# Tuning a minibinder against a Cetobacterium transcriptional regulator

The target was a winged helix-turn-helix transcriptional regulator from Cetobacterium.

Target sequence, possibly a single domain: MKLSKTNLKLLNFINENPGLTQSEIGAKLNLSKGTISTFIKIAKNSNYVFEIKKETKIKLHPTRSGKNLFLENSLKNLIENKKAK

Starting minibinder: DILLNLLVIVVNLAIKLSPKIDEIEKLDEDDEDYDEAMKEFKKLMKRAKKYLRMAKRELAKMKDKDSEEYKQYRRFIRQLKKLIDDYEAEMQ

Co-folded model of the target and the binder:
């Protein structure tokens, strides 16, 4: 369950904004097509995201495992923010 | 911090719902093990919702509702509630 900081940011974004295409995610985060494509391969293989084809577009959604990881990381950030203050 | 401790409890319960769903999905609806696993799922769900309600009450006690701390807790509670509701809907 170890992802790079960039990949974790991408997973968090997909959890917060499900149903976007690769192009929409890349545009929103100002990341290259290669970076997004590599992340999606990793996230799919790790069972954190899945794809739904809708109206000829491929849209990204979190799996239950991806949702749990997002929640755990969000809690970790809350705990770290409390300690920093 | 009472609020943070309550949220840790809810998260620990909520993440256990996913493997219970996996277990139930493998069972035939007529299987006695299905009924028992479903009872355990409902028990986990009831406990998660109980502690979530307690966390919401603690959030309401916070005095500075414009603070970033309050906003972070409220956002997390919304995310947590959505996940719990999603898991409950999967088993309806």

All structures and binding effects here were computed, and none was measured.

## 1. I15→H and D22→L

With I15→H and D22→L, both in binder helix 1, the complex was predicted to be far weaker than with the starting design, which remained the current lead. Histidine still lay against target N68 and E72 and added a hydrogen bond to E72, but lost the backbone hydrogen bond to N68. Leucine gave up a salt bridge to target R64, and binder S18 and Y87 lost their hydrogen bonds to that residue. A looser hold on the arginine was a plausible cause, though neither change was tried alone.

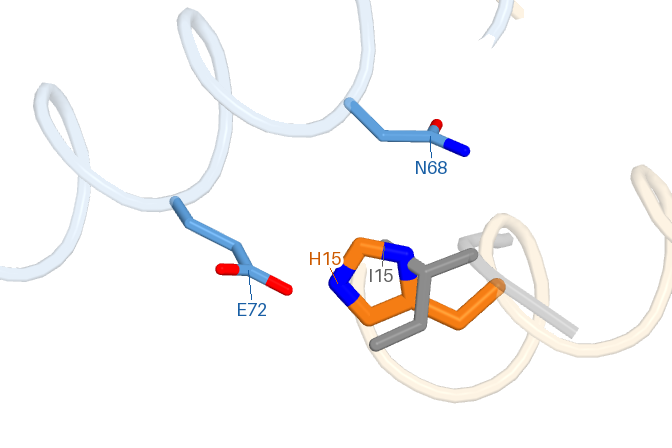
I15→H beside target N68 and E72, with the old side chain gray, the new one orange and target residues blue. In every panel, a dashed line is a polar contact in that particular model; the text follows the consensus of the predictions, so the two can differ.

## 2. Y87→Q and E90→Q

For Y87→Q and E90→Q in helix 3, computed affinity diminished versus the current lead. The tyrosine had hydrogen-bonded to target N68 and the backbone of R64, while the glutamate had paired with R64's charge. Both glutamines only grazed the target, suggesting that neutral amides could not replace the ring and the acid together.

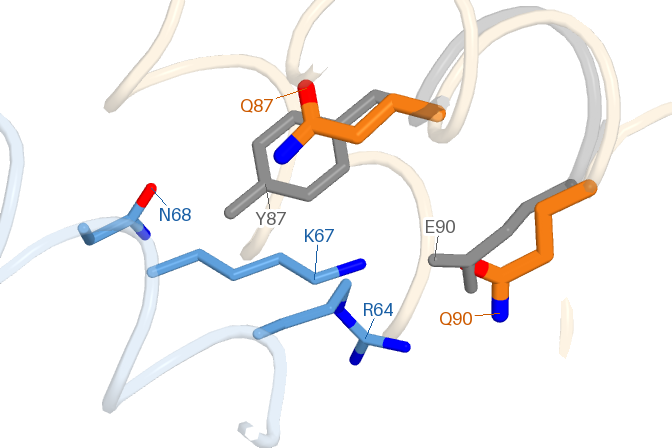
Y87→Q and E90→Q near target R64, K67 and N68.

## 3. Y73→H

Predicted affinity for the Y73→H candidate stayed about the same, and the change was not kept. This helix 3 tyrosine had only brushed target K82. Histidine settled against target L78, and binder Q72 gained a hydrogen bond to target N81, but the additions brought no clear benefit.

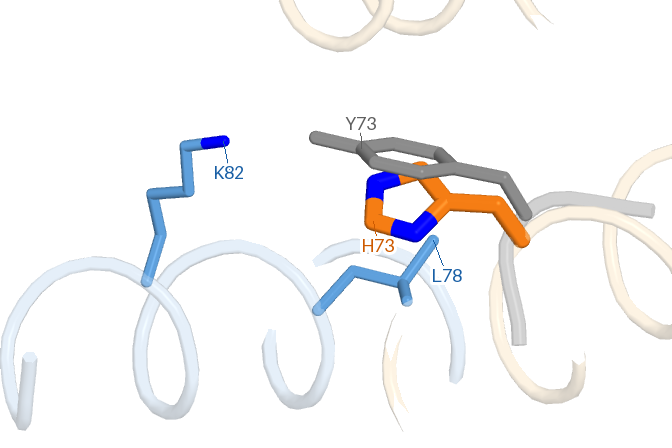
Y73→H with target L78 and K82.

## 4. I15→T

The modelled affinity conferred by I15→T trailed that of the current lead. Threonine still touched target N68 and E72, but the backbone hydrogen bond to N68 disappeared, as it had with histidine. A nonpolar side chain may have seated this part of helix 1 better.

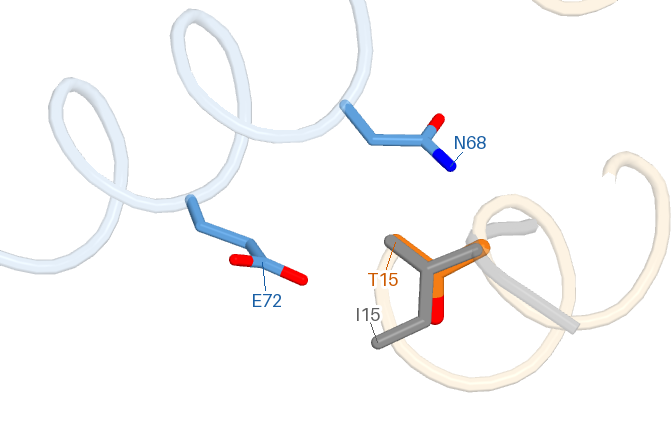
I15→T next to target N68 and E72.

## 5. E90→R

The E90→R candidate was predicted to bind far less tightly than the current lead. A salt bridge from helix 3 to target R64 gave way to a positive charge beside that same arginine. Helix 1 lost contacts too, including binder S18 against target R64 and binder V11 against target L71. Charge repulsion was the likely explanation.

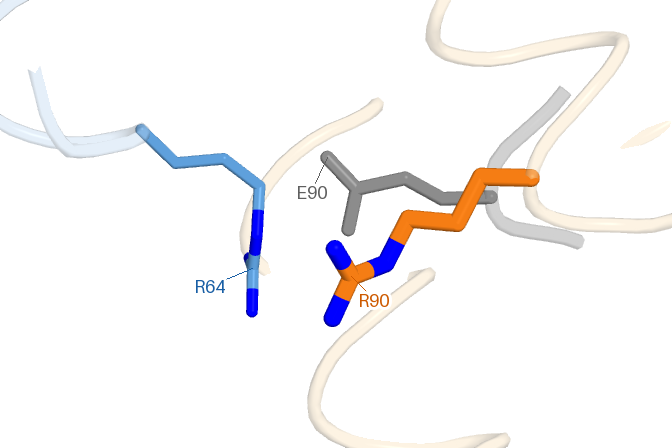
E90→R beside target R64.

## 6. V8→A and E25→N

With V8→A and E25→N in helix 1, expected affinity fell below the current lead's. Alanine still reached target L75, whereas asparagine lost the glutamate's salt bridge to target R64 and found no lasting replacement. The smaller hydrophobic surface, the missing charge or both could have been responsible.

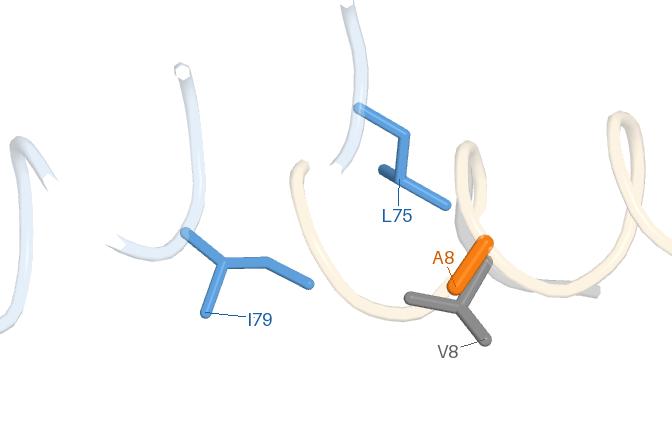
V8→A near target L75 and I79.

## 7. S18→H and E90→Q

Predicted affinity for the candidate carrying S18→H and E90→Q went down sharply. On helix 1, histidine kept serine's hydrogen bond and close contact with target R64, but on helix 3, glutamine hardly engaged it. Binder Y87 also lost its bond to that arginine's backbone. This fitted a need for an acid at position 90, although histidine's bulk may have contributed.

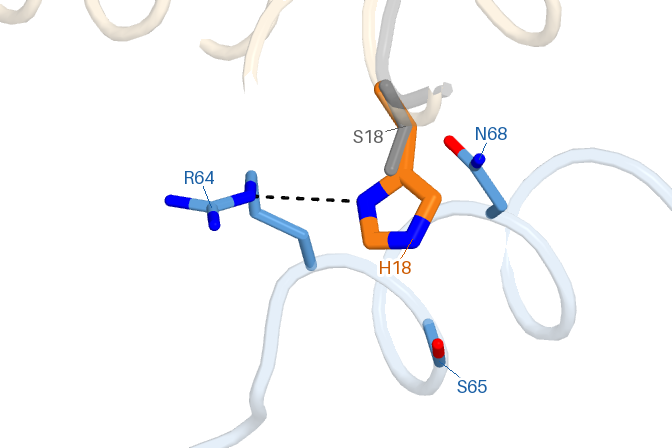
S18→H with target R64, S65 and N68.

## 8. L83→E

The computed affinity with L83→E fell short of the current lead's. Like leucine, glutamate at this helix 3 site rested against target K67 and L71, and it formed no salt bridge with the lysine. Hydrogen bonds from binder I15 to target N68 and from binder Y87 to target R64 were lost. Placing a charge against a leucine probably carried a desolvation cost.

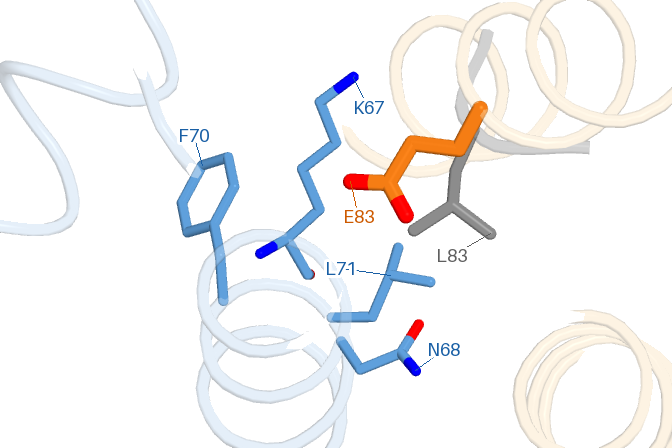
L83→E among target K67, N68, F70 and L71.

## 9. V8→T and L83→V

The complex with V8→T and L83→V was predicted to be tighter, so this candidate became the current lead and both changes were carried forward. Threonine on helix 1 kept the contact with target L75, and valine on helix 3 kept those with target K67 and L71. Binder Q79 now reached target E16 and binder Y87 reached target K67, while binder S18 lost its hydrogen bond to target R64. The shorter, still nonpolar valine may have let helix 3 settle closer, but the gain could not be assigned to either change.

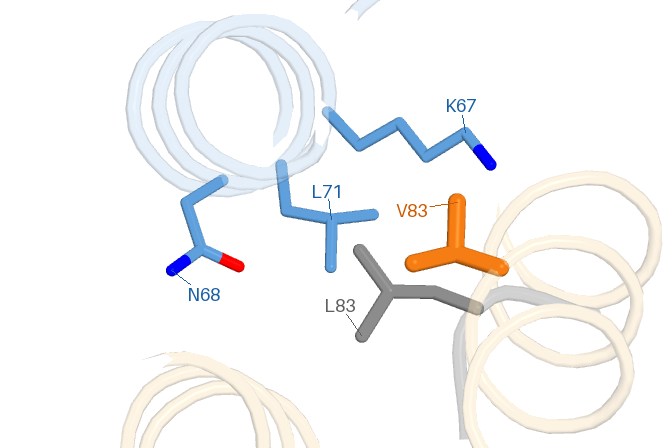
L83→V with target K67, N68 and L71.

## 10. Q79→Y and D86→E

After Q79→Y and D86→E in helix 3, modelled affinity was diminished relative to the current lead. Tyrosine kept the contact with target F70, left E16, and picked up L71 and a hydrogen bond to N15. Glutamate preserved the salt bridge to target K67. However, binder F76 lost contact with target L75, and binder V83 with target L71, so the larger side chains may have displaced their neighbours.

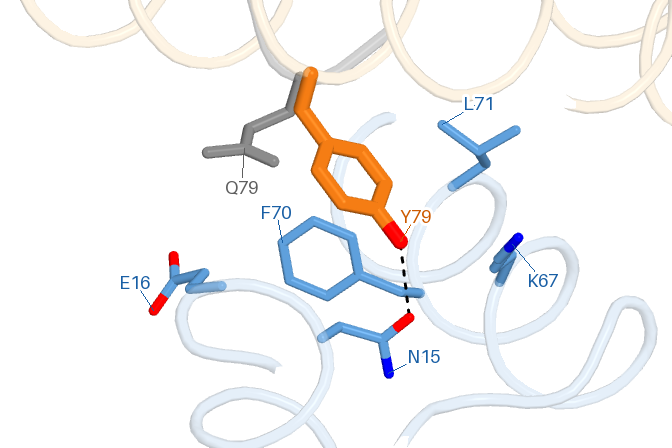
Q79→Y among target N15, E16, K67, F70 and L71.

## 11. K82→R

Predicted affinity for the K82→R candidate was essentially unchanged, and the current lead stood. The helix 3 lysine had only skimmed target P18, while arginine hydrogen-bonded to the backbone of target N15. At the rim of an interface, such a bond may do little more than replace one to water.

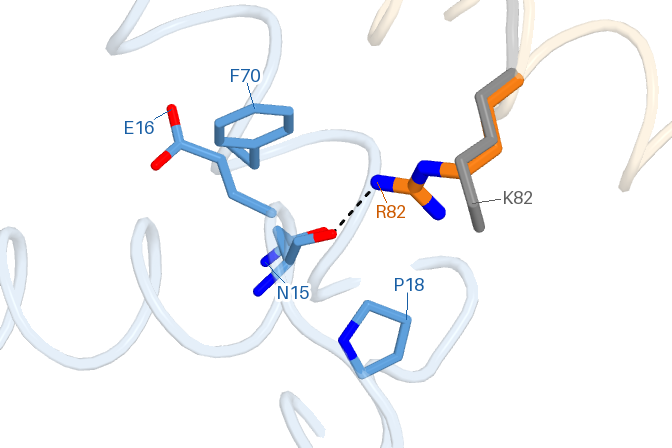
K82→R near target N15, E16, P18 and F70.

## 12. A14→L

The affinity expected from A14→L trailed the current lead's. This helix 1 alanine had made only glancing contact with target N68 and L71. Leucine pressed against L71, but binder I15 lost its hold on N68, and binder S18 no longer lay against target R64. The added bulk seemed to prop the helix away from the target.

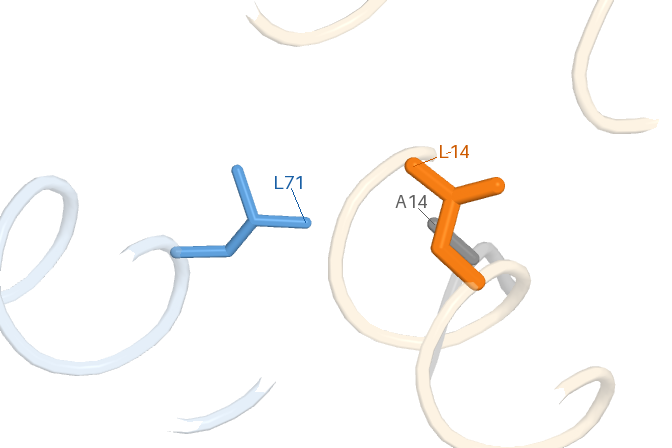
A14→L beside target L71.

## 13. K82→Y and E90→Y

The candidate with K82→Y and E90→Y in helix 3 was computed to bind much less tightly than the current lead. Binder Y82 found no consistent partner, and Y90 lay against target R64 without the salt bridge. Although the changes were not separated, the result again suggested that position 90 needed a negative charge.

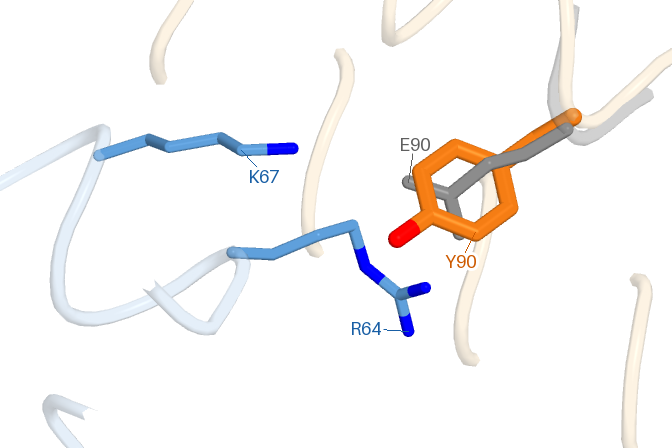
E90→Y with target R64 and K67.

## 14. L4→F

With L4→F, predicted affinity declined from the current lead's. Near the start of helix 1, the ring kept leucine's contact with target I79 and added target L75. Farther away, binder I15 lost its backbone hydrogen bond to target N68, and binder Q79 left target E16. Accommodating the ring may have shifted the whole binder.

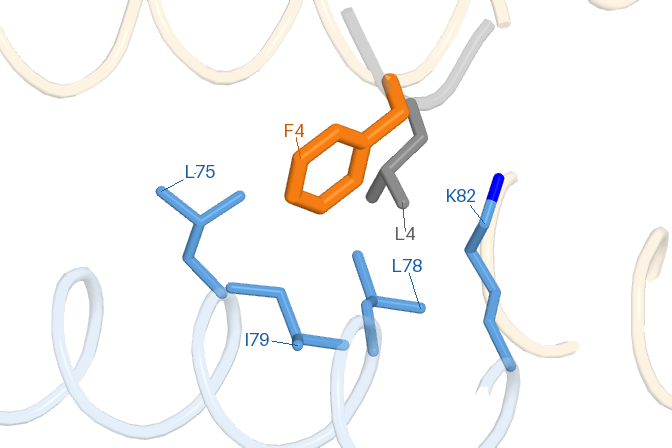
L4→F near target L75, L78, I79 and K82.

## 15. F76→M

Modelled affinity for the F76→M candidate held about level, and the change was not adopted. On helix 3, methionine covered target S74, L75 and L78 but missed L71, which the ring had reached. New contacts may have compensated: binder L4 met target L78, binder Q72 met target N81, and binder Q79 switched from resting against target E16 to hydrogen-bonding with it.

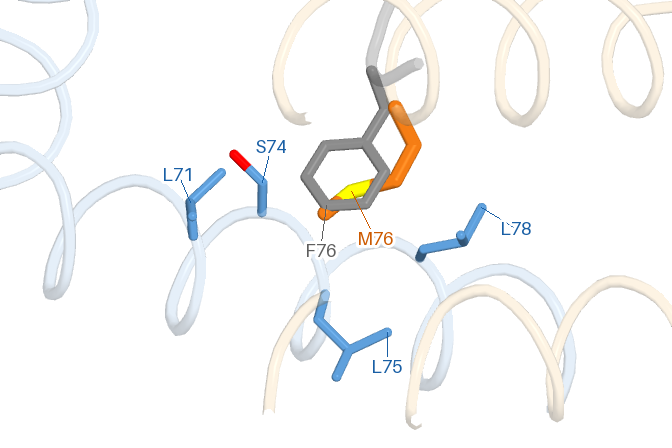
F76→M among target L71, S74, L75 and L78.

## 16. L80→Y

The predicted affinity conferred by L80→Y lagged behind the current lead's. The helix 3 tyrosine stayed against target L71 and added hydrogen bonds to target S74 and the backbone of L75. Binder F76 lost contact with L75, while binder S18 traded close packing with target R64 for hydrogen bonding. The new polar bonds apparently did not repay the disturbance to a hydrophobic patch.

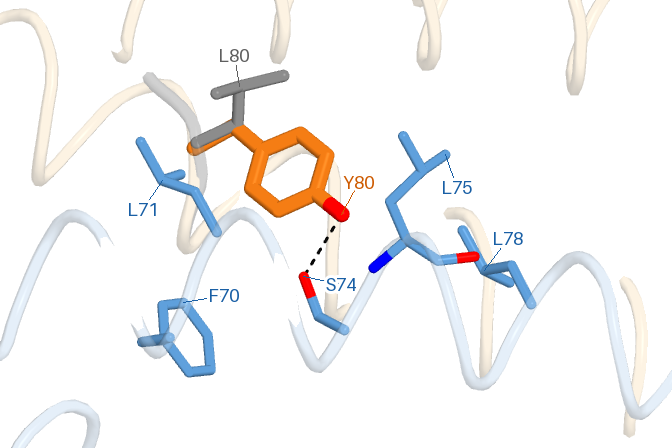
L80→Y with target F70, L71, S74, L75 and L78.

## 17. Q79→N

The Q79→N candidate was predicted to bind more tightly than the current lead and replaced it. Asparagine on helix 3 stayed against target E16 and F70 and added a hydrogen bond to E16, although binder V11 lost contact with target L71. Being one carbon shorter than glutamine, it may have positioned its amide with less flexibility to give up.

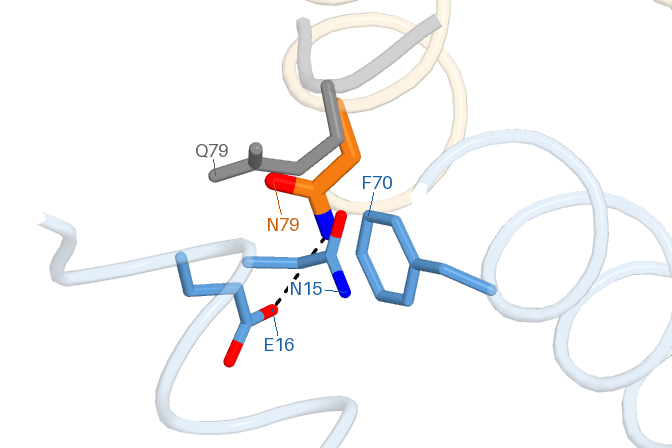
Q79→N beside target N15, E16 and F70.

## 18. I15→V

With I15→V, the current lead's computed affinity was roughly retained, and isoleucine stayed. Valine preserved the helix 1 contacts with target N68 and E72, including the backbone hydrogen bond, and binder V11 regained target L71. Since the similarly shaped threonine had fared worse in an earlier background, nonpolar character seemed to matter more than length.

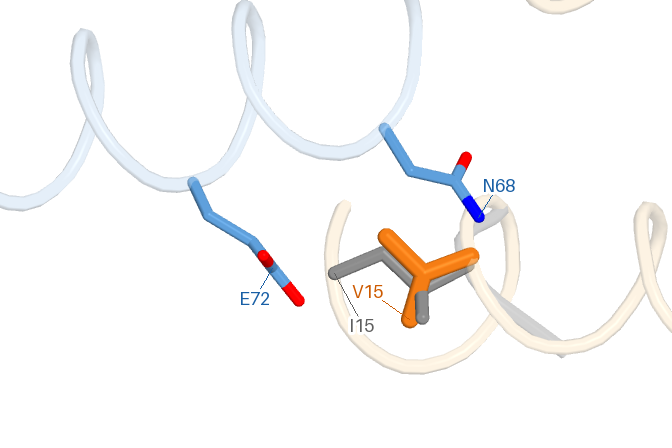
I15→V next to target N68 and E72.

## The best design and what this target wants

Candidate 17 was the best overall. It carried V8→T, Q79→N and L83→V, and its confidently modelled interface was predicted to bind far better than the starting design's.

Final sequence: DILLNLLTIVVNLAIKLSPKIDEIEKLDEDDEDYDEAMKEFKKLMKRAKKYLRMAKRELAKMKDKDSEEYKQYRRFIRNLKKVIDDYEAEMQ

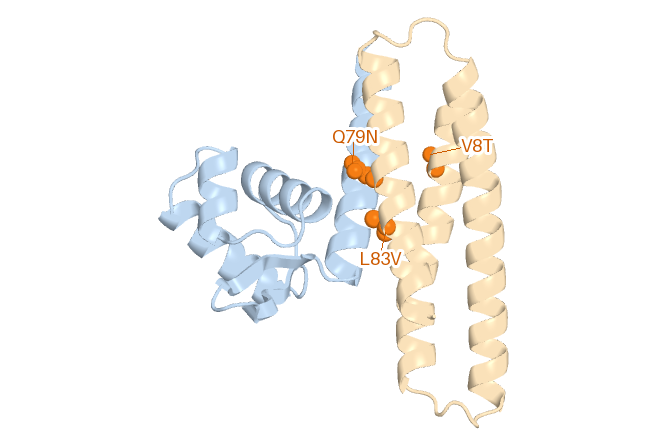
The final complex, with the target pale blue, the binder pale orange and side chains that differ from the start as orange spheres.

The predictions favored surrounding target R64 with acids at binder positions 22, 25 and 90, supported by Y87's ring and hydrogen bonds. Every candidate that removed one of these acids fared worse, though only position 90 was changed alone. Binder D86 also paired with target K67, binder R75 with target E16, and binder D1 and E69 with target K82, but the value of those bridges was not isolated.

Along target L71, L75, L78 and I79, the predictions favored mostly nonpolar binder side chains that fitted without crowding: leucine at 4 and 80, phenylalanine or methionine at 76, a small alanine at 14, and valine at 83 together with threonine at 8. Binder position 15 did best with isoleucine or valine against target N68 and E72, and position 79 with asparagine beside target E16.

The models argued against a positive charge at binder position 90, an acid at 83, a polar residue at 15, and extra bulk at 4, 14 or 80. Those bulkier residues made new contacts while existing ones were lost, whereas both predicted gains came with side chains of similar or smaller size.